The site on the Umbelopsis ribosomal protein/NADH dehydrogenase domain-containing protein posed a problem of mixed chemistry. Exposed hydrocarbon and aromatic side chains lay among lysines, arginines and neutral polar groups, spread over helices, strands and loops. A binder had to cover the greasy surfaces without stranding the polar groups away from water or a partner. No binding was measured; all structures and outcomes here came from a structure prediction model.

Target sequence: MSTQKILSRLQSGLGAAKLSPNITKISVSLATKGKNECAGARHFIKEDLPGVQYNNPAVEYEIIKSPEAAVKPVLTVSFADQSTKTIDLARQQSSSICKQLLEIAA

The starting design was a 94-residue minibinder with two helices facing the site: HHGKFSKKEKEEIKKQLRKDLQVLLDWFELIIMPIIDATKNLKSLIKKLEAGEAESEEKAIQDIINTIDLLFRLRVVAKNYEKIIESYIEDLNQ

Backbone model:
């Protein structure tokens, strides 16, 4: 992949949006073994999360892995007032995860 | 028995962790490429300004500012991925 394609993905890909300044942390949890339920979450972490980080460098990021196959993948958004919102990541495509994140964090 | 994973289950968990780690390392390497290129561009822009060879000083200064911002953002991404990679390595050692 060329430098220009990498930069294009970071600057204008699916996760390339500035989130609300009230957001302090994004945490993604997933099972290390649950392939089908977590495939979208894995893709999001590897392919789309870099764009979110690039556009929101002040936000804290955390990845939580569980060896338990029954653990369902969840994305948790933390706000400055210490409230949280969650997105169920099970069986979702990465693009849908990105859209939901942008809706919650707008 | 008591919530411990079998030998086969542990091997499958580690296999998945290695697959995920390899993809993360490949992506981390890809992030390094634009950092190197931006650093070279920054050095070139500074040399042109020092030599009085810039076609427009205003544009060159703006390009320097934009390149520094780009480098900052890329380094944040790289640092966060380094933390993720370390976490995978720690899990593999268990």
């Amino acid at each position: 992949m060329s430098t220009q394609k990498i930069l294009s993905r970071l600057q204008s890909g699916l996760g390339a949006a500035k989130l609300s300044p009230n957001i302090t942390k994004i945490s993604v949890s997933l099972a290390t073994k649950g392939k089908n339920e977590c495939a979208g979450a894995r893709h999001f972490i590897k392919e789309d999360l870099p764009g979110v980080q690039y556009n929101n460098p002040a936000v804290e990021y955390e990845i939580i892995k569980s060896p338990e196959a029954a653990v369902k993948p969840v994305l948790t958004v933390s706000f400055a007032d210490q409230s949280t919102k969650t997105i169920d990541l099970a069986r979702q495509q990465s693009s849908s995860i990105c859209k939901q994140l942008l809706e919650i964090a707008a | 028995h008591h919530g411990k994973f079998s030998k086969k289950e542990k091997e499958e968990i580690k296999k998945q962790l290695r697959k995920d780690l390899q993809v993360l390392l490949d992506w981390f390497e890809l992030i390094i490429m634009p950092i190197i290129d931006a650093t070279k561009n920054l050095k070139s822009l500074i040399k042109k300004l020092e030599a009085g060879e810039a076609e427009s000083e205003e544009k060159a200064i703006q390009d320097i500012i934009n390149t520094i911002d780009l480098l900052f953002r890329l380094r944040v991404v790289a640092k966060n991925y380094e933390k993720i990679i370390e976490s995978y390595i720690e899990d593999l050692n268990q």

Each trial altered the incumbent, the best design up to that point.

## Trial 1: Q16I

Q16I made the binder far less likely to bind, by the model. Gln16, in the binder's first helix, had rested against the target's Thr32 and Arg42. With isoleucine there, no reliable bound arrangement emerged. A branched hydrocarbon may have suited these polar neighbours poorly, but there were no new contacts to test that inference.

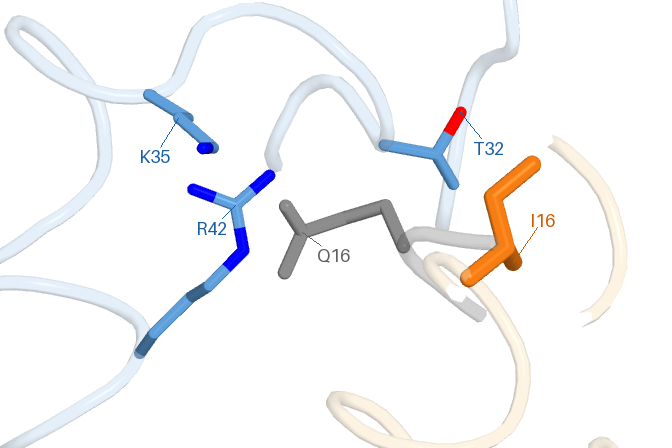
Q16I overlaid on the earlier pose near Thr32, Lys35 and Arg42, with the old side chain gray, the new one orange and target residues blue. The close-ups each come from a single predicted structure, whose polar contacts are dashed; the description keeps to bonds found in a majority of the models.

## Trial 2: F5M/I31A

The F5M/I31A variant was predicted to bind more weakly. Phe5, in a binder loop, had lain against the target's Pro67, whereas methionine found no lasting partner. Position 31 stayed off the target before and after. Contacts from the binder's Ile13 and Gln16 also disappeared, suggesting that this end had loosened, though neither change was isolated.

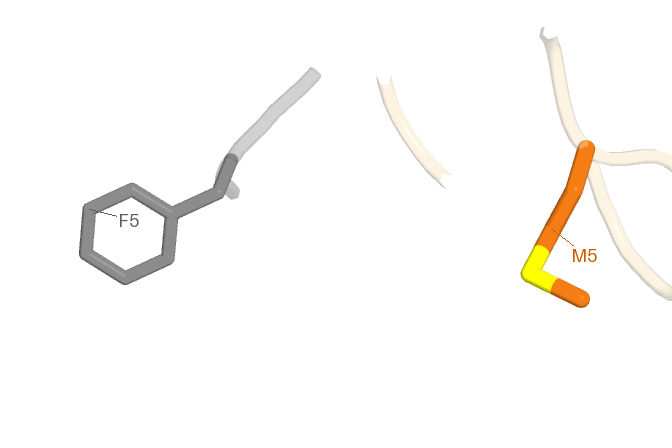
F5M, with the old binder overlaid on the new pose and no target residue near enough to draw.

## Trial 3: P34L

P34L was predicted to be beneficial and entered the incumbent. Pro34, in the first helix, had touched the target's Thr3, Ile6 and Leu7; leucine kept Thr3 and Leu7. The binder shifted, bringing its Trp27 to the target's Met1 and Glu47 and drawing its Phe5 and Ile13 off Pro67. Leucine restored a backbone hydrogen-bond donor while remaining nonpolar, so a more regular helix may explain the gain.

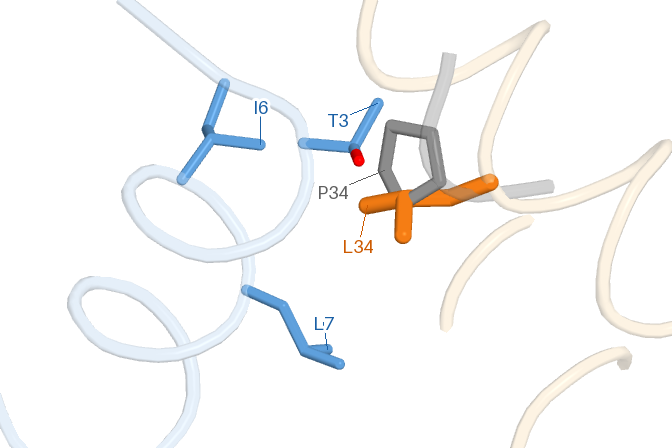
P34L beside the target's Thr3, Ile6 and Leu7.

## Trial 4: L34M

With L34M, the design underperformed in silico. Methionine retained leucine's contacts with the target's Thr3 and Leu7 and also reached Ile6. The contacts did not explain the decline, though a more flexible chain can cost more to hold in place.

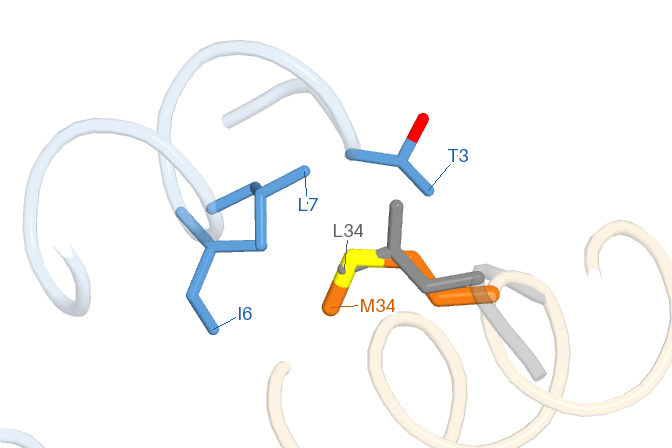
L34M against the target's Thr3, Ile6 and Leu7.

## Trial 5: V76Y

V76Y was predicted to bind worse. Val76, in the binder's second helix, had sat against the target's Pro57, and tyrosine did the same without finding another partner. The binder's Asn80 lost its hydrogen bond to the target's Gln53, perhaps because the larger ring disturbed the local fit.

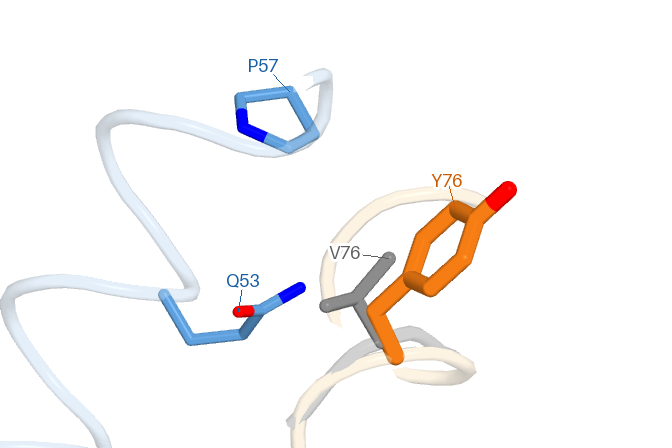
V76Y near the target's Gln53 and Pro57.

## Trial 6: L34H

L34H was predicted to be strongly deleterious. Histidine met the target's Thr3 and Leu7 as leucine had, but the binder's Leu30 and Met33 came away from Thr3. A flat, polar ring was probably a poor substitute for leucine on this largely nonpolar patch.

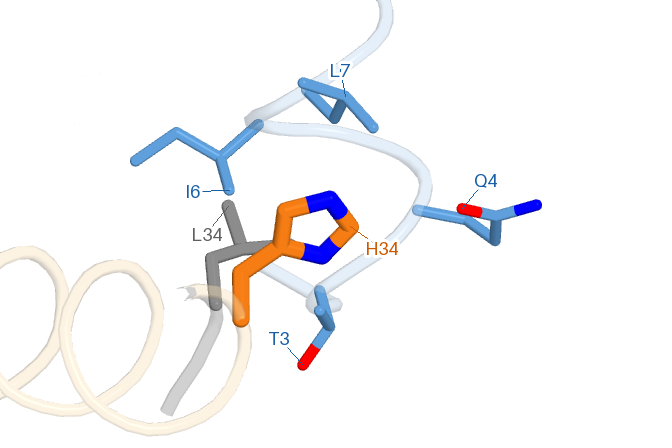
L34H with the target's Thr3, Gln4, Ile6 and Leu7.

## Trial 7: L34F

The L34F variant was predicted to bind much more weakly. Phenylalanine added the target's Ile6 to Thr3 and Leu7, while the binder's Trp27 left Met1, Lys46 and Glu47 for Arg9. Nonpolar character alone was not enough: in this pose, the rigid ring may have disturbed packing along the helix.

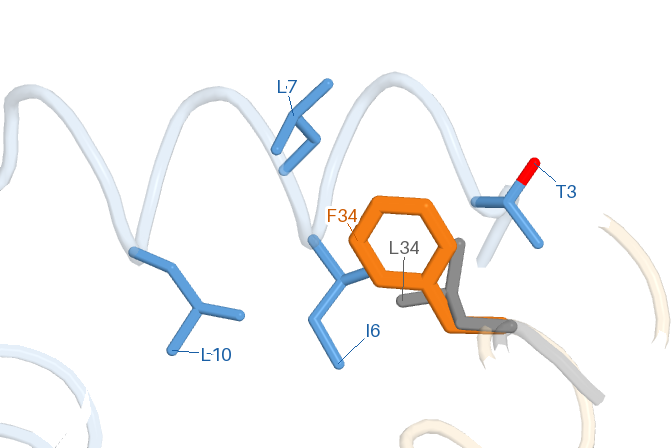
L34F among the target's Thr3, Ile6, Leu7 and Leu10.

## Trial 8: L30F/L74Y

Together, L30F/L74Y left the design less likely to bind, by the model. In the first helix, Phe30 kept the target's Ser2, Thr3 and Ile6 but lost Met1. In the second, Tyr74 kept the target's Tyr54 and reached Leu7, which the binder's Leu34 no longer touched. The rings may have displaced useful packing, but their effects could not be separated.

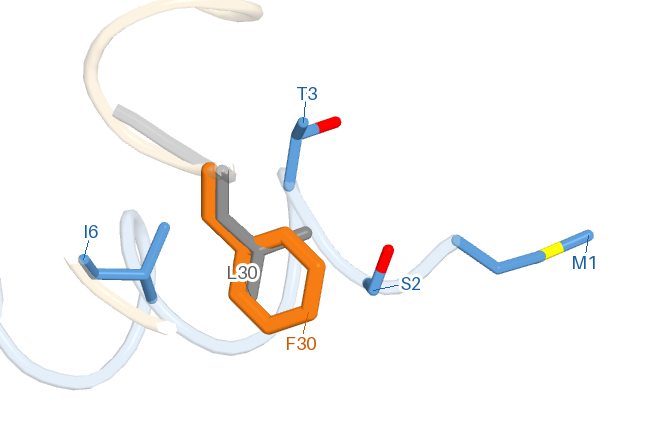
L30F beside the target's Met1, Ser2, Thr3 and Ile6.

## Trial 9: V76M/D91N

V76M/D91N underperformed badly in silico. Methionine, like valine, lay on the target's Pro57. Asp91, late in the second helix, had formed salt bridges with the target's Arg42 and Lys65; neutral asparagine lost these and hydrogen-bonded to Thr32. Losing the charge pairing was a plausible cause, although Met76 may have contributed.

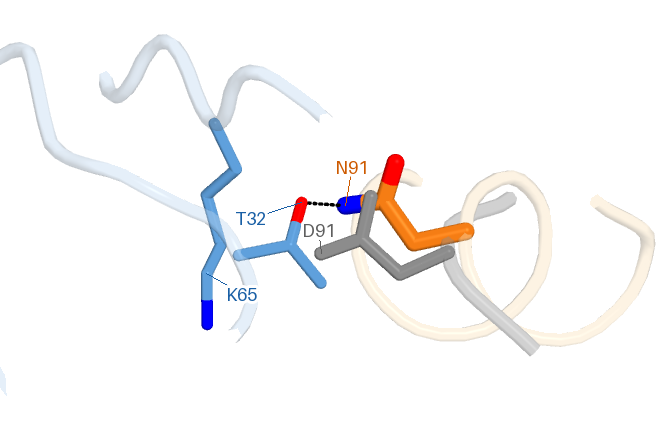
D91N near the target's Thr32 and Lys65, with the old binder overlaid on the new pose.

## Trial 10: L74T/V77T

Predicted binding worsened with L74T/V77T. Thr74 still touched the target's Tyr54. Val77, in the second helix, had nestled among the target's Leu10, Pro50, Gln53 and Tyr54, whereas threonine only grazed the last two, and the binder shifted. Threonine resembles valine in shape, so its hydroxyl may have been unwelcome here, though both changes removed hydrocarbon surface.

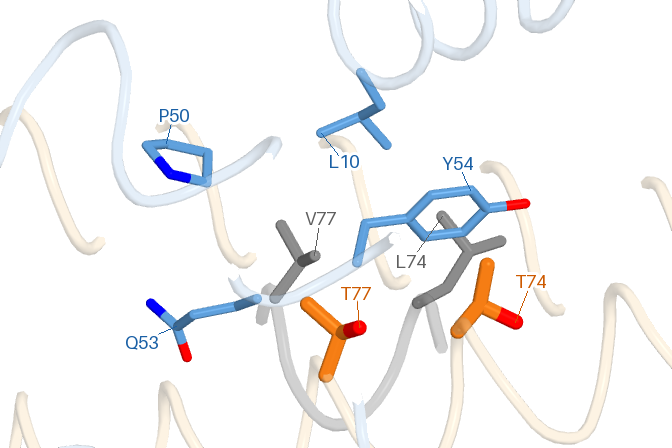
V77T and L74T with the target's Leu10, Pro50, Gln53 and Tyr54.

## Trial 11: W27N/Y88M

W27N/Y88M was predicted to be roughly neutral and was not kept. Trp27 had spanned the target's Met1, Ile6, Lys46 and Glu47; asparagine retained only Ile6. The binder's Tyr88 had brushed Arg42 and Lys46, and methionine made no persistent contact. Tryptophan's broad footprint apparently counted for little here, unless the changes offset each other.

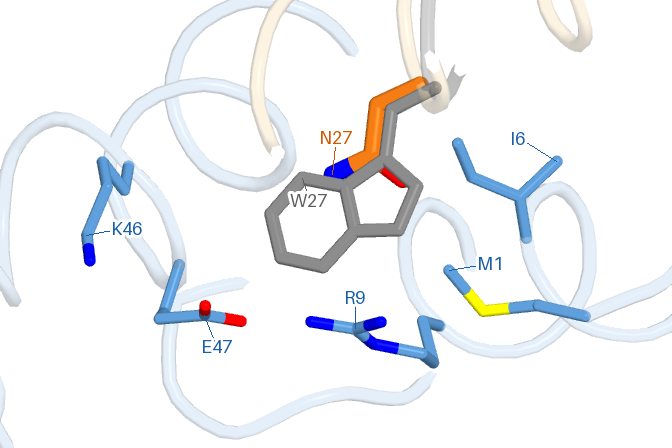
W27N near the target's Met1, Ile6, Arg9, Lys46 and Glu47.

## Trial 12: L24Q/L30Q

The L24Q/L30Q variant was predicted to bind more tightly and became the incumbent. Both positions lay in the first helix. Gln24 only skimmed the target's Lys46, against which leucine had rested. Gln30 preserved leucine's packing on the target's Met1, Ser2 and Ile6 and hydrogen-bonded to the backbone of Thr3. Glutamine offers a short hydrocarbon stem with a polar tip, which may have suited this exposed end of the target, but credit belonged to the pair.

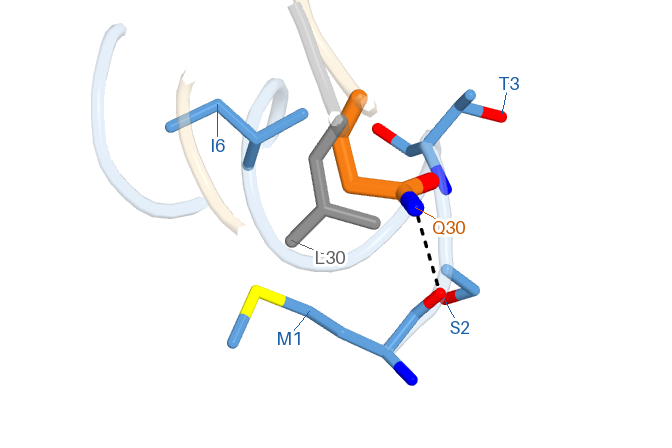
L30Q beside the target's Met1, Ser2, Thr3 and Ile6.

## Trial 13: R18K/D91E

R18K/D91E left predicted binding about the same, and the incumbent stood. Neither arginine nor lysine at binder position 18 engaged the target. Asp91 had no stable partner in this incumbent, and glutamate just reached the target's Gly34. Little effect was consistent with charge-preserving swaps outside the main contact area.

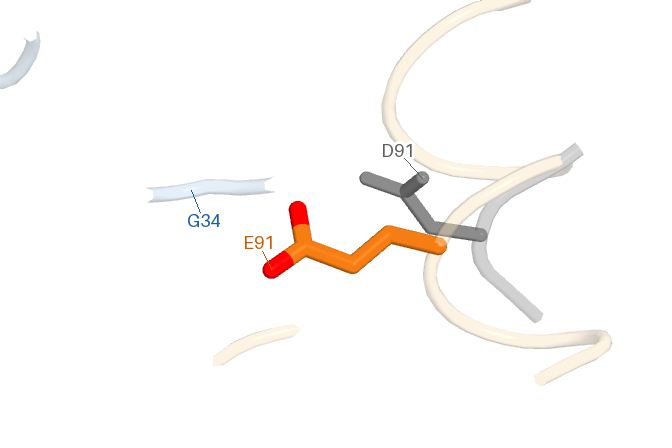
D91E near the target's Gly34.

## Trial 14: L34Q/R73M

By the model, L34Q/R73M was much less likely to bind. Gln34 touched the target's Thr3 and Ile6, as leucine did in this incumbent. Arg73, in the second helix, had hydrogen-bonded to the backbone of the target's Tyr54, despite lying near the like-charged Lys18. Methionine kept the packing on Tyr54 and Pro57 but could not donate that bond. The pose shifted and the binder's Gln30 lost its backbone bond too; either change could have been responsible.

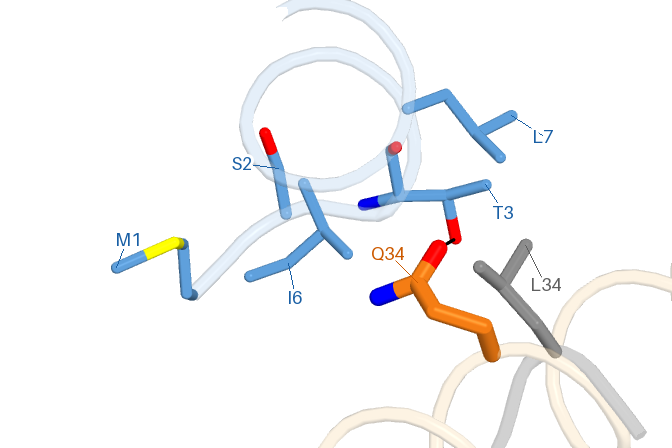
L34Q with the target's Met1, Ser2, Thr3, Ile6 and Leu7.

## Trial 15: W27E/L34Q

W27E/L34Q was predicted to be deleterious. Glu27 exchanged tryptophan's packing on the target's Lys5, Ile6 and Arg9 for a salt bridge to Arg9. Gln34 traded Ile6 for Leu7 and hydrogen-bonded to Thr3, including its backbone, while the binder's Gln30 lost its own bond there. The new polar contacts, exposed to competing water, perhaps failed to repay the lost packing.

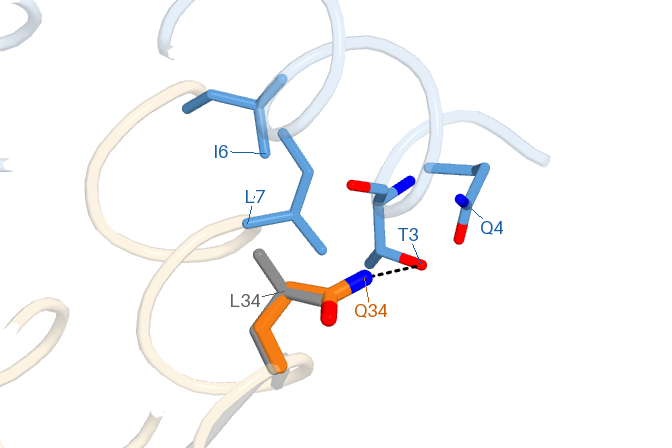
L34Q near the target's Thr3, Gln4, Ile6 and Leu7.

## Trial 16: Q24Y/F72D

The Q24Y/F72D design was predicted to bind far worse. Tyr24 settled on the target's Ile45 instead of skimming Lys46. Phe72, in the second helix, had covered the target's Pro57 and Ala58; aspartate held neither, and the binder shifted. A carboxylate is ill suited to that nonpolar loop surface, a likely explanation that this double change could not confirm.

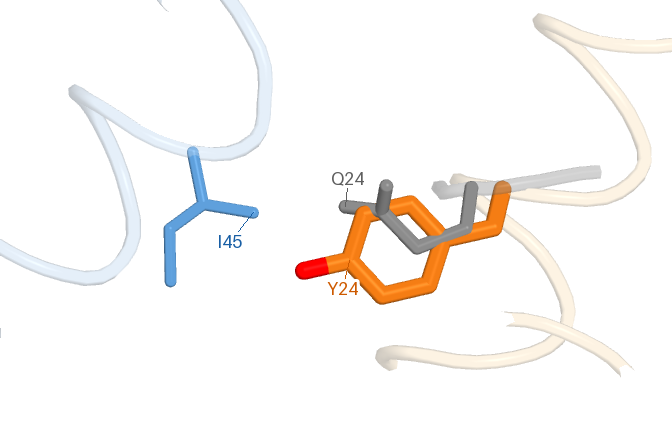
Q24Y beside the target's Ile45, with the old binder overlaid on the new pose.

## Trial 17: L34F/R73E

L34F/R73E performed about as well as the incumbent in silico and was not adopted. The binder took a different pose, with Phe34 leaving the target's Ile6 and lying against Thr3, Leu7, Leu10 and Tyr54. Glu73 lost arginine's backbone bond to Tyr54 and only brushed Pro57, but also removed the like-charge pairing with the target's Lys18. The contrast with trial 7 suggested that tolerance for a ring at position 34 depended on its surroundings.

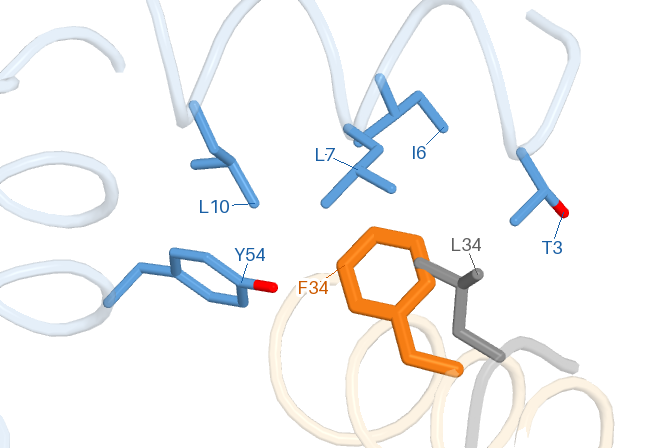
L34F among the target's Thr3, Ile6, Leu7, Leu10 and Tyr54.

## Trial 18: Q24H/V77L

Q24H/V77L outperformed the incumbent in silico and replaced it. His24 moved from glutamine's light contact with the target's Lys46 to equally light ones with Ile45 and Ile63. Leu77 kept the target's Leu10 and Gln53 but gave up Pro50 and Tyr54. As the binder shifted, its Phe5 returned to Pro67, Ile13 reached Thr32 and Glu12 formed a salt bridge with Lys33. The gain may have come from this reseating, which could not be assigned to either change alone.

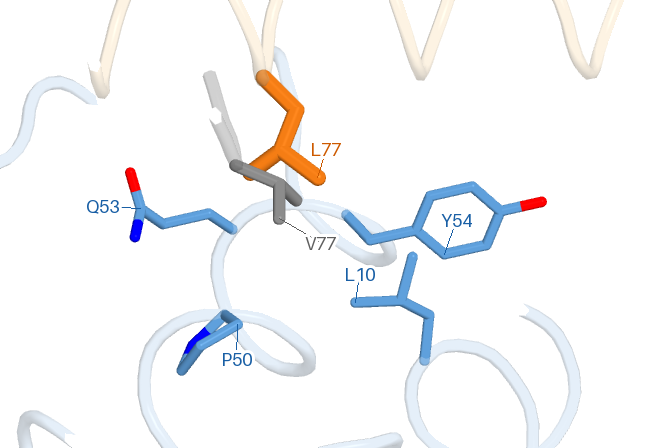
V77L with the target's Leu10, Pro50, Gln53 and Tyr54.

## The resulting design

The best design carried L24H/L30Q/P34L/V77L. It was predicted to bind far better than the start, with a confidently modelled interface.

Final sequence: HHGKFSKKEKEEIKKQLRKDLQVHLDWFEQIIMLIIDATKNLKSLIKKLEAGEAESEEKAIQDIINTIDLLFRLRVLAKNYEKIIESYIEDLNQ

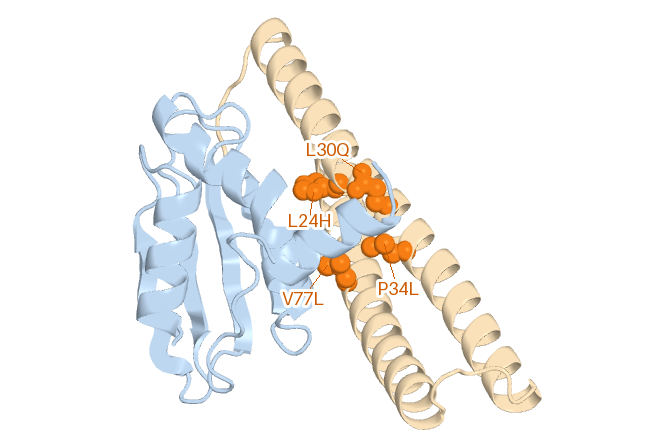
The final complex, with the target pale blue, the binder pale orange and side chains that differ from the start shown as orange spheres.

The predictions favored nonpolar side chains of moderate size on the target's helical surface: leucine at binder position 34 against Thr3, Ile6 and Leu7, and at 77 against Leu10 and Gln53. Position 34 had the clearest evidence, since proline, methionine, histidine and phenylalanine each fared worse than leucine in single comparisons. The binder's Leu74 covered Tyr54, while its Phe72 and Val76 covered Pro57, and its Phe5 lay on Pro67.

Around that packing, the predictions favored polar partners: the binder's Gln16 by Thr32 and Arg42, Gln30 near Ile6, Arg73 at the Tyr54 backbone, and Asn80 and Tyr81 at Gln53. Acidic residues at binder positions 12, 20 and 91 paired with the target's Lys33, Arg42 and Lys65, respectively. Several of these preferences rested on paired changes or on the modelled contacts alone.

The predictions argued against isoleucine at 16, tyrosine at 76 and, in most settings tried, rings at 34. More tentatively, they disfavored polar replacements at 72, 74 and 77 and loss of the charge at 91. They favored side chains that fitted without unsettling their neighbours over those that simply touched more of the target.